# Mutating a nanobody against a DUF982 protein

The target is a DUF982 domain-containing protein from Rhizobiaceae.

Target sequence: MHIPDVPWSIAVSVRLQNGSEHIFHGPYDALDFLENEWPLRHGQKYHRAIRSCRAALNKMTPLAIAREDFIAACLEAGMPAKAMPPVFYTGTAGARSTR

Starting nanobody, numbered sequentially: QVQLQESGGGLVQPGGSLRLSCAASGDISDIKSMGWYRQSPGKQRELVATISKRGIAAHVYSVKGRFTISRENAKNAWYLQMNSLKPEDTGVYYCHAHRRRYPYSWGQGTQVTVSS

The predicted pose of the binder on its target:
Amino acid sequence: MHIPDVPWSIAVSVRLQNGSEHIFHGPYDALDFLENEWPLRHGQKYHRAIRSCRAALNKMTPLAIAREDFIAACLEAGMPAKAMPPVFYTGTAGARSTR
Amino acid sequence: QVQLQESGGGLVQPGGSLRLSCAASGDISDIKSMGWYRQSPGKQRELVATISKRGIAAHVYSVKGRFTISRENAKNAWYLQMNSLKPEDTGVYYCHAHRRRYPYSWGQGTQVTVSS
């Protein structure tokens, strides 16, 4: 796996169009959803979220900017997004290697 | 479909320890993350800990330093080591698994009771 998996300090819970809620722990999860499962592939905030999640995975943009842009894209698409309660992260896969 | 089987719950005194186990079978190839939720009587099911397929673990702060989630890929299993248990930890503990494009899969629940 060459794509980093760097978590946000506060994960995002999104209510999907099918009514289920999914938790997104970082821009890797968010980008996978934006690229592969997004209901409509248009909109200013959708395209911004893709760019900022990619940039965050490449260490070109703060993780927090990608998180805010992902939340905005979810709201634009009618999928309410909420902050999860705070969690702390452990583990070495991806998080350290991405800085 | 993924089937989840939980074990390890029980009655313990405050300060005691338990280790919960969750074994997954069926179509396990697409599991992205797995973890544990708990539910006290009259409350909503709440997150306790998750671990991604790539090994990133997250725990809620109320269990920091006391609970540790881990996984064993060779057995398709994950665990919750619970130390320094408090009465507030009492509840039904559910393991869960998330497969891409599917709702969460849930185990049947295992009771954890912490009391004198």

All structures and binding outcomes here were predicted by computer, not measured.

## Trial 1: K53D

The binder's K53, in CDR2, had no steady contact with the target. With K53D engineered in, the target was predicted to find the nanobody a tighter partner, and this became the template. D53 made no steady contact either, so any benefit was probably indirect.

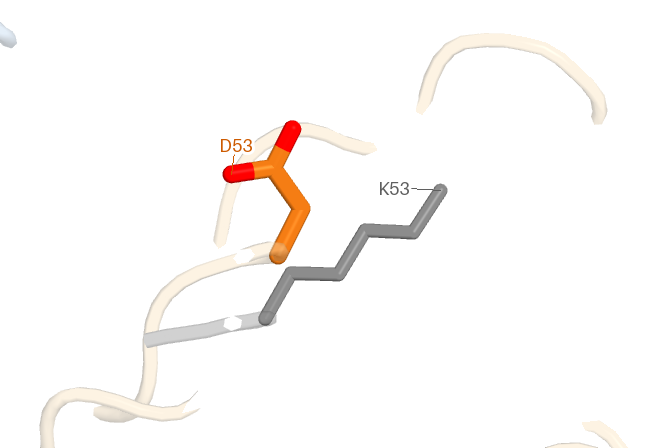
K53D, with the old side chain gray and the new one orange; target residues, blue in close-ups, are too distant to appear here. Throughout, dashed lines are the polar contacts of just the one model drawn; the discussion ignores those that don't recur across predictions.

## Trial 2: T50Y

The binder's T50 hydrogen-bonded to target H25. Upon T50Y, the modelled complex formed less readily, so the template stayed. Tyrosine packed against H25 without the hydrogen bond, and binder L47 lost contact with target I23 and M84. The site probably suits a small polar residue.

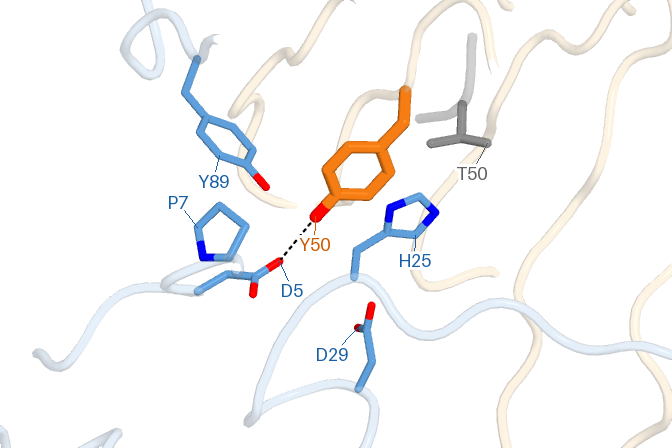
T50Y near target H25, D29 and Y89.

## Trial 3: G55L and Y104F

Binder G55 grazed target T90–T92, while Y104 packed on target H22 and hydrogen-bonded to the I23 backbone. The predicted effect of the pair was weaker binding, and it was dropped. L55 gained nothing, and F104 packed on target E21 and H22 but lost the hydrogen bond. Either change could have been responsible.

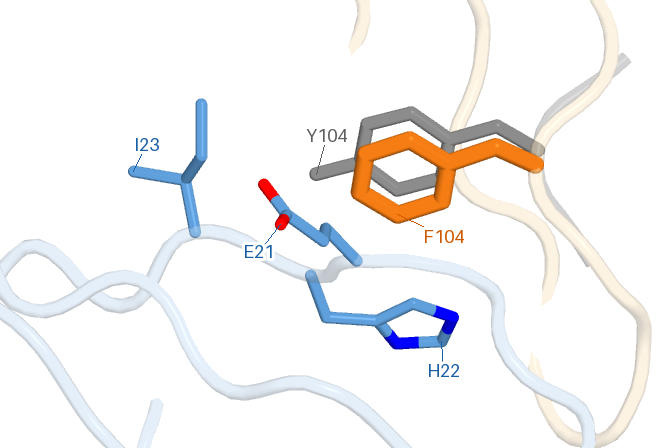
Y104F beside target E21, H22 and I23.

## Trial 4: K32Y and R100Y

Binder K32 lay at the edge of target D32, while R100 formed a salt bridge with D32 and packed on N36 and E37. Together, the mutations were predicted to be highly detrimental to binding and were discarded. The nanobody could no longer be placed reliably. Removing two positive charges from an acidic patch is a plausible cause.

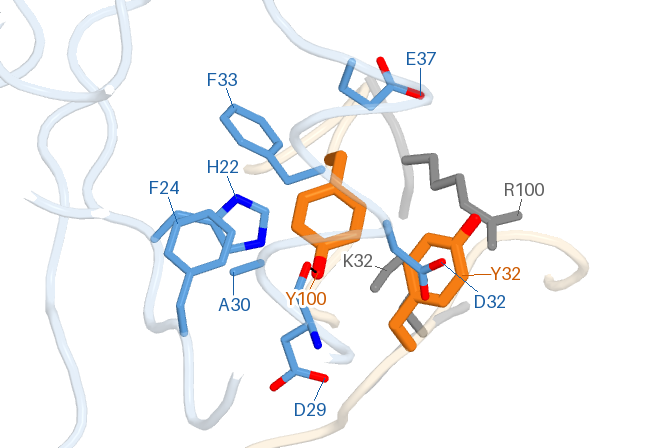
R100Y and K32Y around target D29, D32 and E37.

## Trial 5: K32P

Binder K32 only brushed target D32. With K32P applied, the association was expected to weaken sharply, and the template was retained. No dependable binding arrangement emerged. So light a contact hardly explains this, but proline both removes the charge and may distort CDR1.

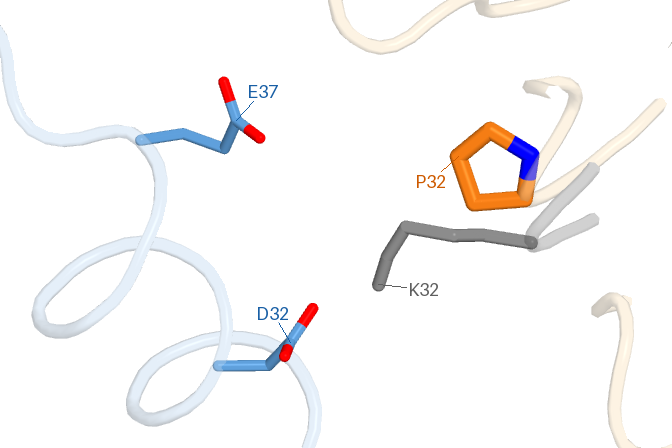
K32P near target D32 and E37.

## Trial 6: I56L, A57K, H98Q and P103A

In CDR2, I56 skimmed target Y89–G91 and A93, and A57 paired backbones with target T90. In CDR3, H98 packed on target H22 and hydrogen-bonded to E37, while P103 grazed N18, S20 and H22. The bottom line was improved predicted binding and a new template.

L56 packed on target P7 and Y89, and K57 kept the backbone pairing. Q98 packed on target H22 and I23 and bonded to the I23 backbone, while A103's backbone bonded to H22. Binder Y102 gained contacts as Y104 lost some. Both loops may have fitted better, but no single mutation can be credited.

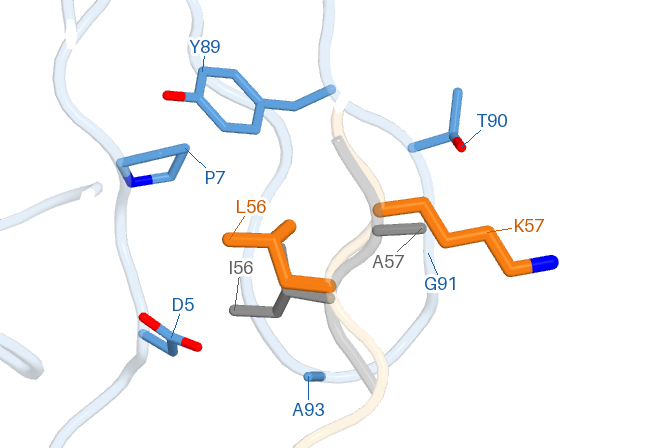
I56L and A57K near target P7, Y89 and T90.

## Trial 7: G55Q and Q98F

Binder G55 lightly touched target T90–A93, and Q98 held target H22 and I23. With both mutations built in, the target was expected to find a looser partner, so neither was kept. Q55 added nothing. F98 still packed on H22, but its ring could not replace glutamine's hydrogen bond to I23, one possible reason for the decline.

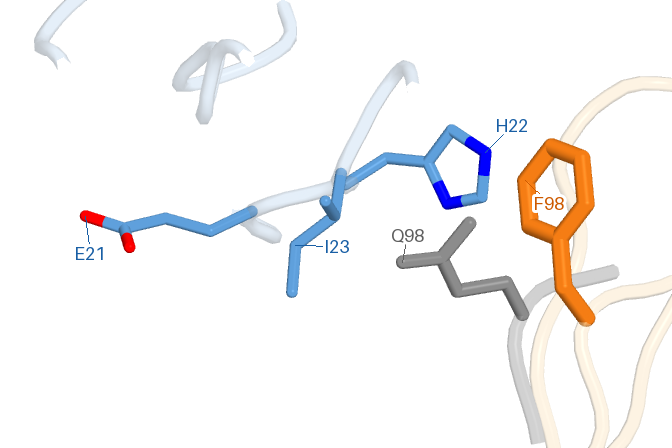
Q98F beside target E21, H22 and I23.

## Trial 8: Y102S and Y104S

Binder Y102 packed on target L16–N18, F33 and E37, with hydrogen bonds to N18 and E37. Y104 rested on target S20. Upon the double mutation, the complex was predicted to form more readily, and this became the template.

S102 made little contact, but S104 bonded to S20 through both backbone and side chain. Binder K32 gained a salt bridge to target E37, and R101 engaged N36 and E37. Shedding two bulky rings may have let these polar contacts settle.

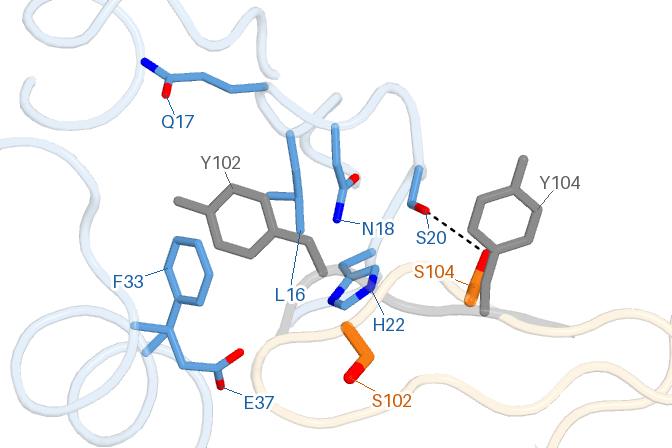
Y102S and Y104S near target N18, S20, F33 and E37.

## Trial 9: K32R, D53I, K57A and S102Q

Binder K32 bridged target D32 and E37, and D53 had no steady partner. K57 paired backbones with target T90, and S102 grazed N18 and H22. The expected effect was weaker binding, and the set was dropped. R32 lost both salt bridges despite keeping its charge, while contacts at the other three positions were unchanged. That suggests lysine's shape matters, though K32R was not tested alone.

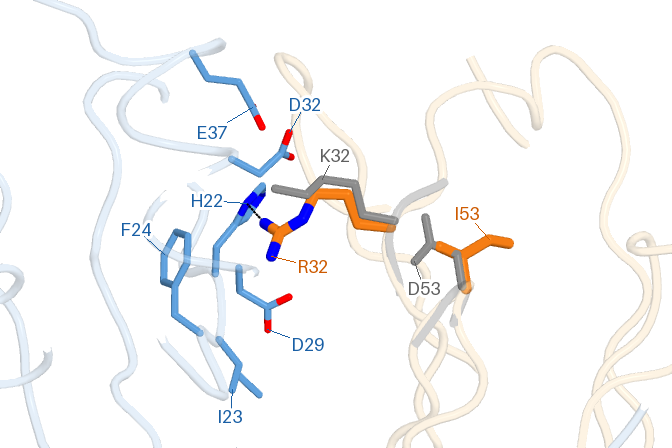
K32R and D53I, with target D29, D32 and E37.

## Trial 10: R101G

Binder R101 hydrogen-bonded to the target's N36 backbone, packed on E37 and bonded to E37 through its own backbone. R101G was predicted to be roughly neutral for binding, and the template kept arginine. Glycine preserved the backbone bond, suggesting that the side chain contributed little.

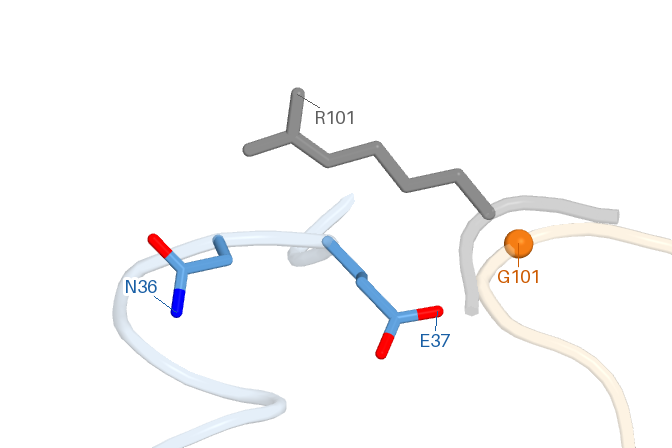
R101G beside target N36 and E37.

## Trial 11: S52N and A103P

Binder S52 just reached target D5, and A103 skimmed target N18 and S20. With these mutations applied, the association was expected to strengthen, and both entered the template. N52 hydrogen-bonded to D5, while the restored proline made the same light contacts as alanine. The new bond could explain the gain, as could a stiffer CDR3.

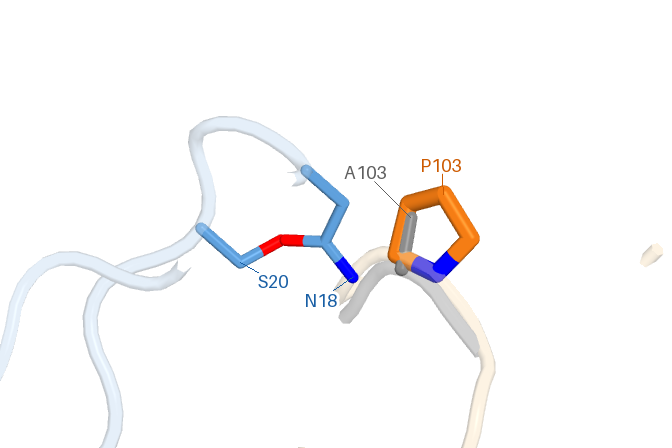
A103P near target N18 and S20.

## Trial 12: N52M

Binder N52 hydrogen-bonded to target D5. The bottom line on N52M was poorer predicted binding, so asparagine stayed. Methionine packed on target H25 instead, and binder L56 also lost contact with D5. A hydrogen-bond donor probably suits that carboxylate better than a hydrophobic chain.

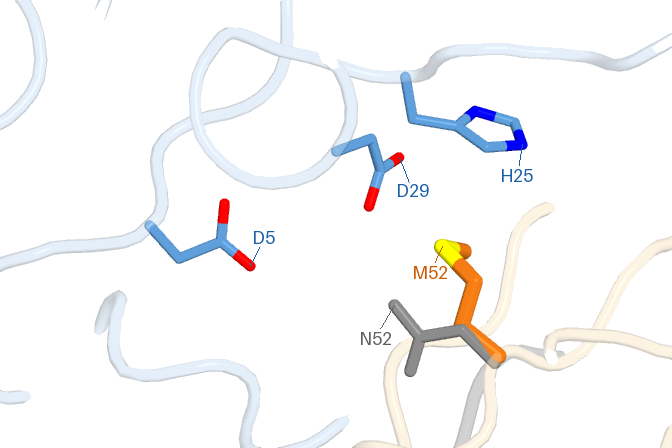
N52M among target D5, H25 and D29.

## Trial 13: A58Y and H96K

Binder A58 packed on target V87 and Y89, and H96 brushed target E21. With the pair engineered in, the target was predicted to find a looser partner, and the template stood. Y58 added packing on target H25, and K96 bonded to the E21 backbone. These gains do not explain the result.

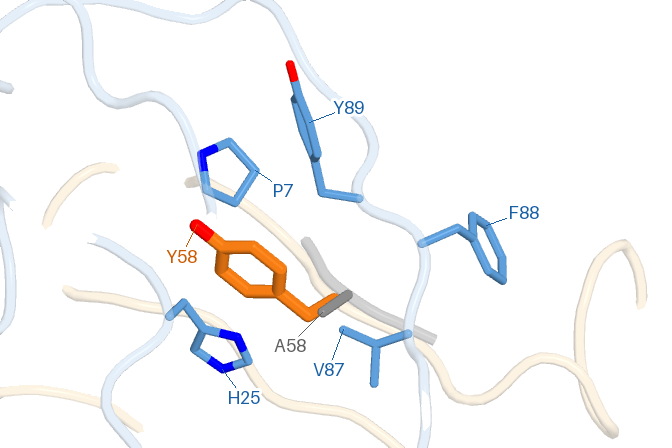
A58Y near target H25, V87 and Y89.

## Trial 14: K32I, R54K, Q98A and R100Q

Binder K32 bridged target D32 and E37, and R100 bridged D32. R54 bridged target D5 and D29 and packed on Y28, while Q98 held H22 and I23. Upon these mutations, the modelled complex formed far less readily, and all were discarded.

Every one of those salt bridges vanished. I32 packed on target H22, Q100 bonded to N18 and E37, and K54 and A98 made only glancing contact. Binder T50 also lost target H25. The nanobody seems to have shifted without its charged anchors.

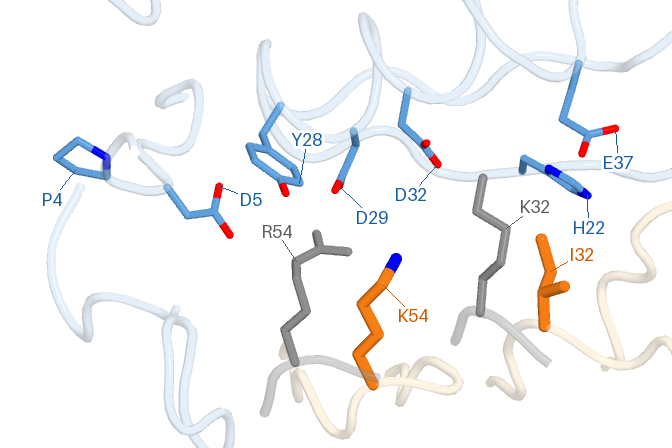
R54K and K32I with target D5, D29, D32 and E37.

## Trial 15: R54T and R101Y

Binder R54 engaged target D5, Y28 and D29, and R101 engaged N36 and E37. The computed effect of the pair was weaker binding, so it was dropped. T54 managed only a hydrogen bond to D5, and Y101 held E37 but lost N36. Since position 101 had tolerated glycine, losing R54's salt bridges is the likelier cause.

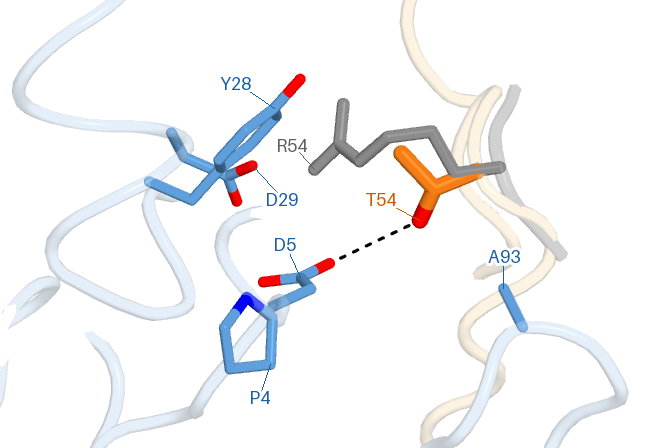
R54T near target D5, Y28 and D29.

## Trial 16: R54F and P103Q

Binder R54 bridged target D5 and D29, while P103 grazed target N18 and S20. The combination was predicted to be detrimental to binding and was not kept. F54 packed on target R96 instead, and Q103's backbone bonded to H22 as neighboring contacts rearranged. Again, the aspartates probably missed their arginine, though P103Q may have contributed.

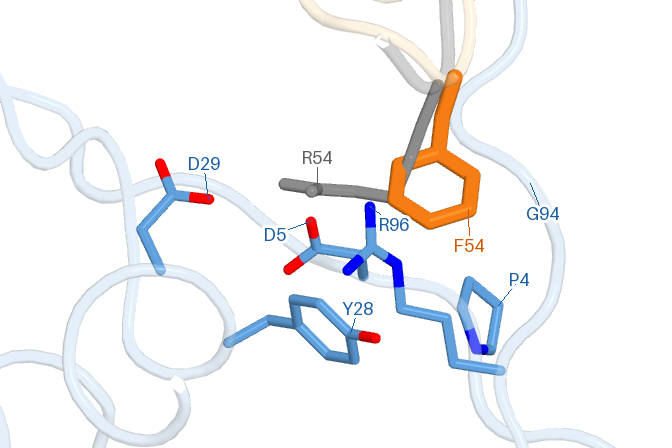
R54F with target D5, D29 and R96.

## Trial 17: G55Y and P103I

Binder G55 skimmed target T90–T92, and P103 lay lightly against N18 and S20. With both applied, the association was expected to weaken, leaving the template unchanged. Y55 gained little. The backbones of I103 and S102 made new hydrogen bonds, but binder K32 lost its bridge to target E37, and R101 lost contacts with N36 and E37. A reshaped CDR3 may have been the cost.

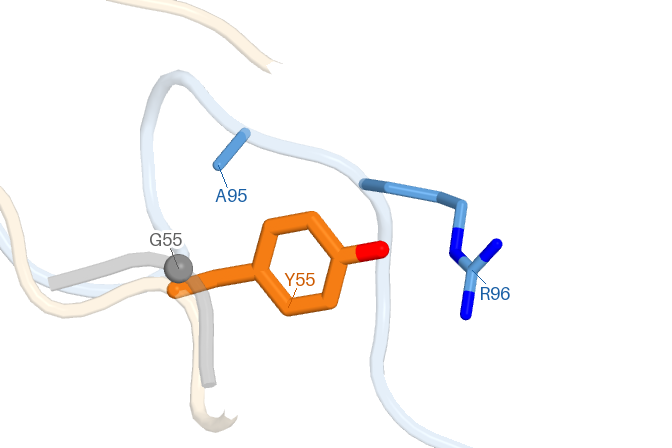
G55Y near target A95 and R96.

## Trial 18: S104R

Binder S104 hydrogen-bonded to target S20 through backbone and side chain. The bottom line on S104R was poorer predicted binding, so serine stayed. Arginine merely brushed target S20 and E21, and binder K32 lost its bridge to E37. A short hydroxyl side chain apparently fits here better than a long one.

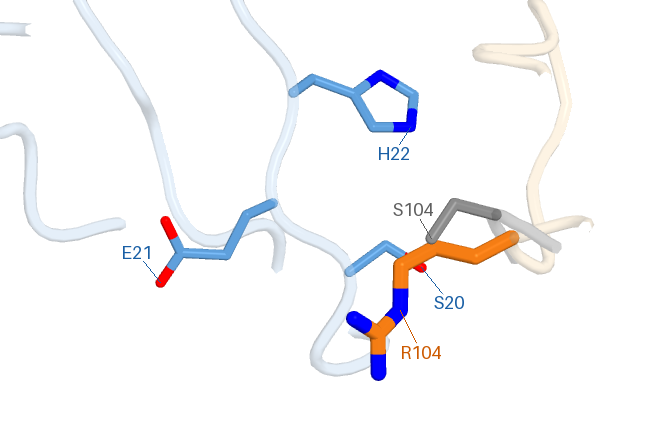
S104R beside target S20, E21 and H22.

## What this target wants

The best design came from trial 11 and was predicted to bind far better than the start, with a confidently modelled interface. It carried S52N, K53D, I56L, A57K, H98Q, Y102S and Y104S.

Final sequence: QVQLQESGGGLVQPGGSLRLSCAASGDISDIKSMGWYRQSPGKQRELVATINDRGLKAHVYSVKGRFTISRENAKNAWYLQMNSLKPEDTGVYYCHAQRRRSPSSWGQGTQVTVSS

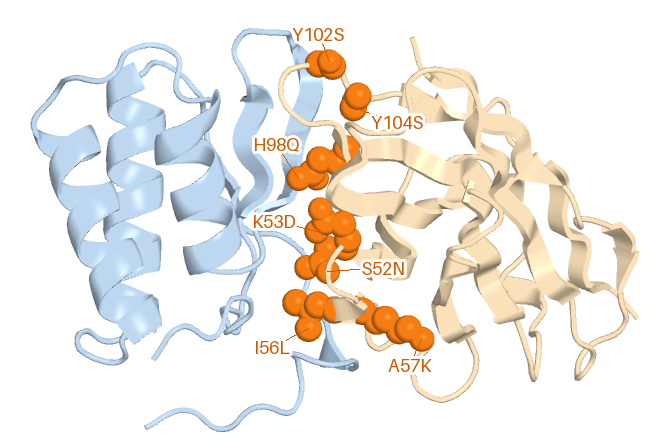
The final complex, with the target pale blue, the binder pale orange and side chains that differ from the start as orange spheres.

The predictions favor positive charges facing the target's acidic residues: lysine at binder position 32 for D32 and E37, arginine at 100 for D32, and arginine at 54 for D5 and D29. They also favor compact hydrogen-bonding side chains, with binder T50 meeting target H25, N52 meeting D5, Q98 meeting the I23 backbone and S104 meeting S20.

Binder residues 57 and 59 pair backbones with target T90 and F88. Around them, binder L56, A58, Y61 and K64 pack along target P86–Y89, and L47 covers I23 and M84. Aspartate was preferred to lysine at binder position 53 despite making no steady contact, while R101's side chain appeared dispensable.

The predictions argue against removing the charged anchors, even by swapping lysine and arginine, and against bulky replacements for the small polar residues. Every design that replaced G55 also fared worse, although that change, like those swaps, was never tested alone.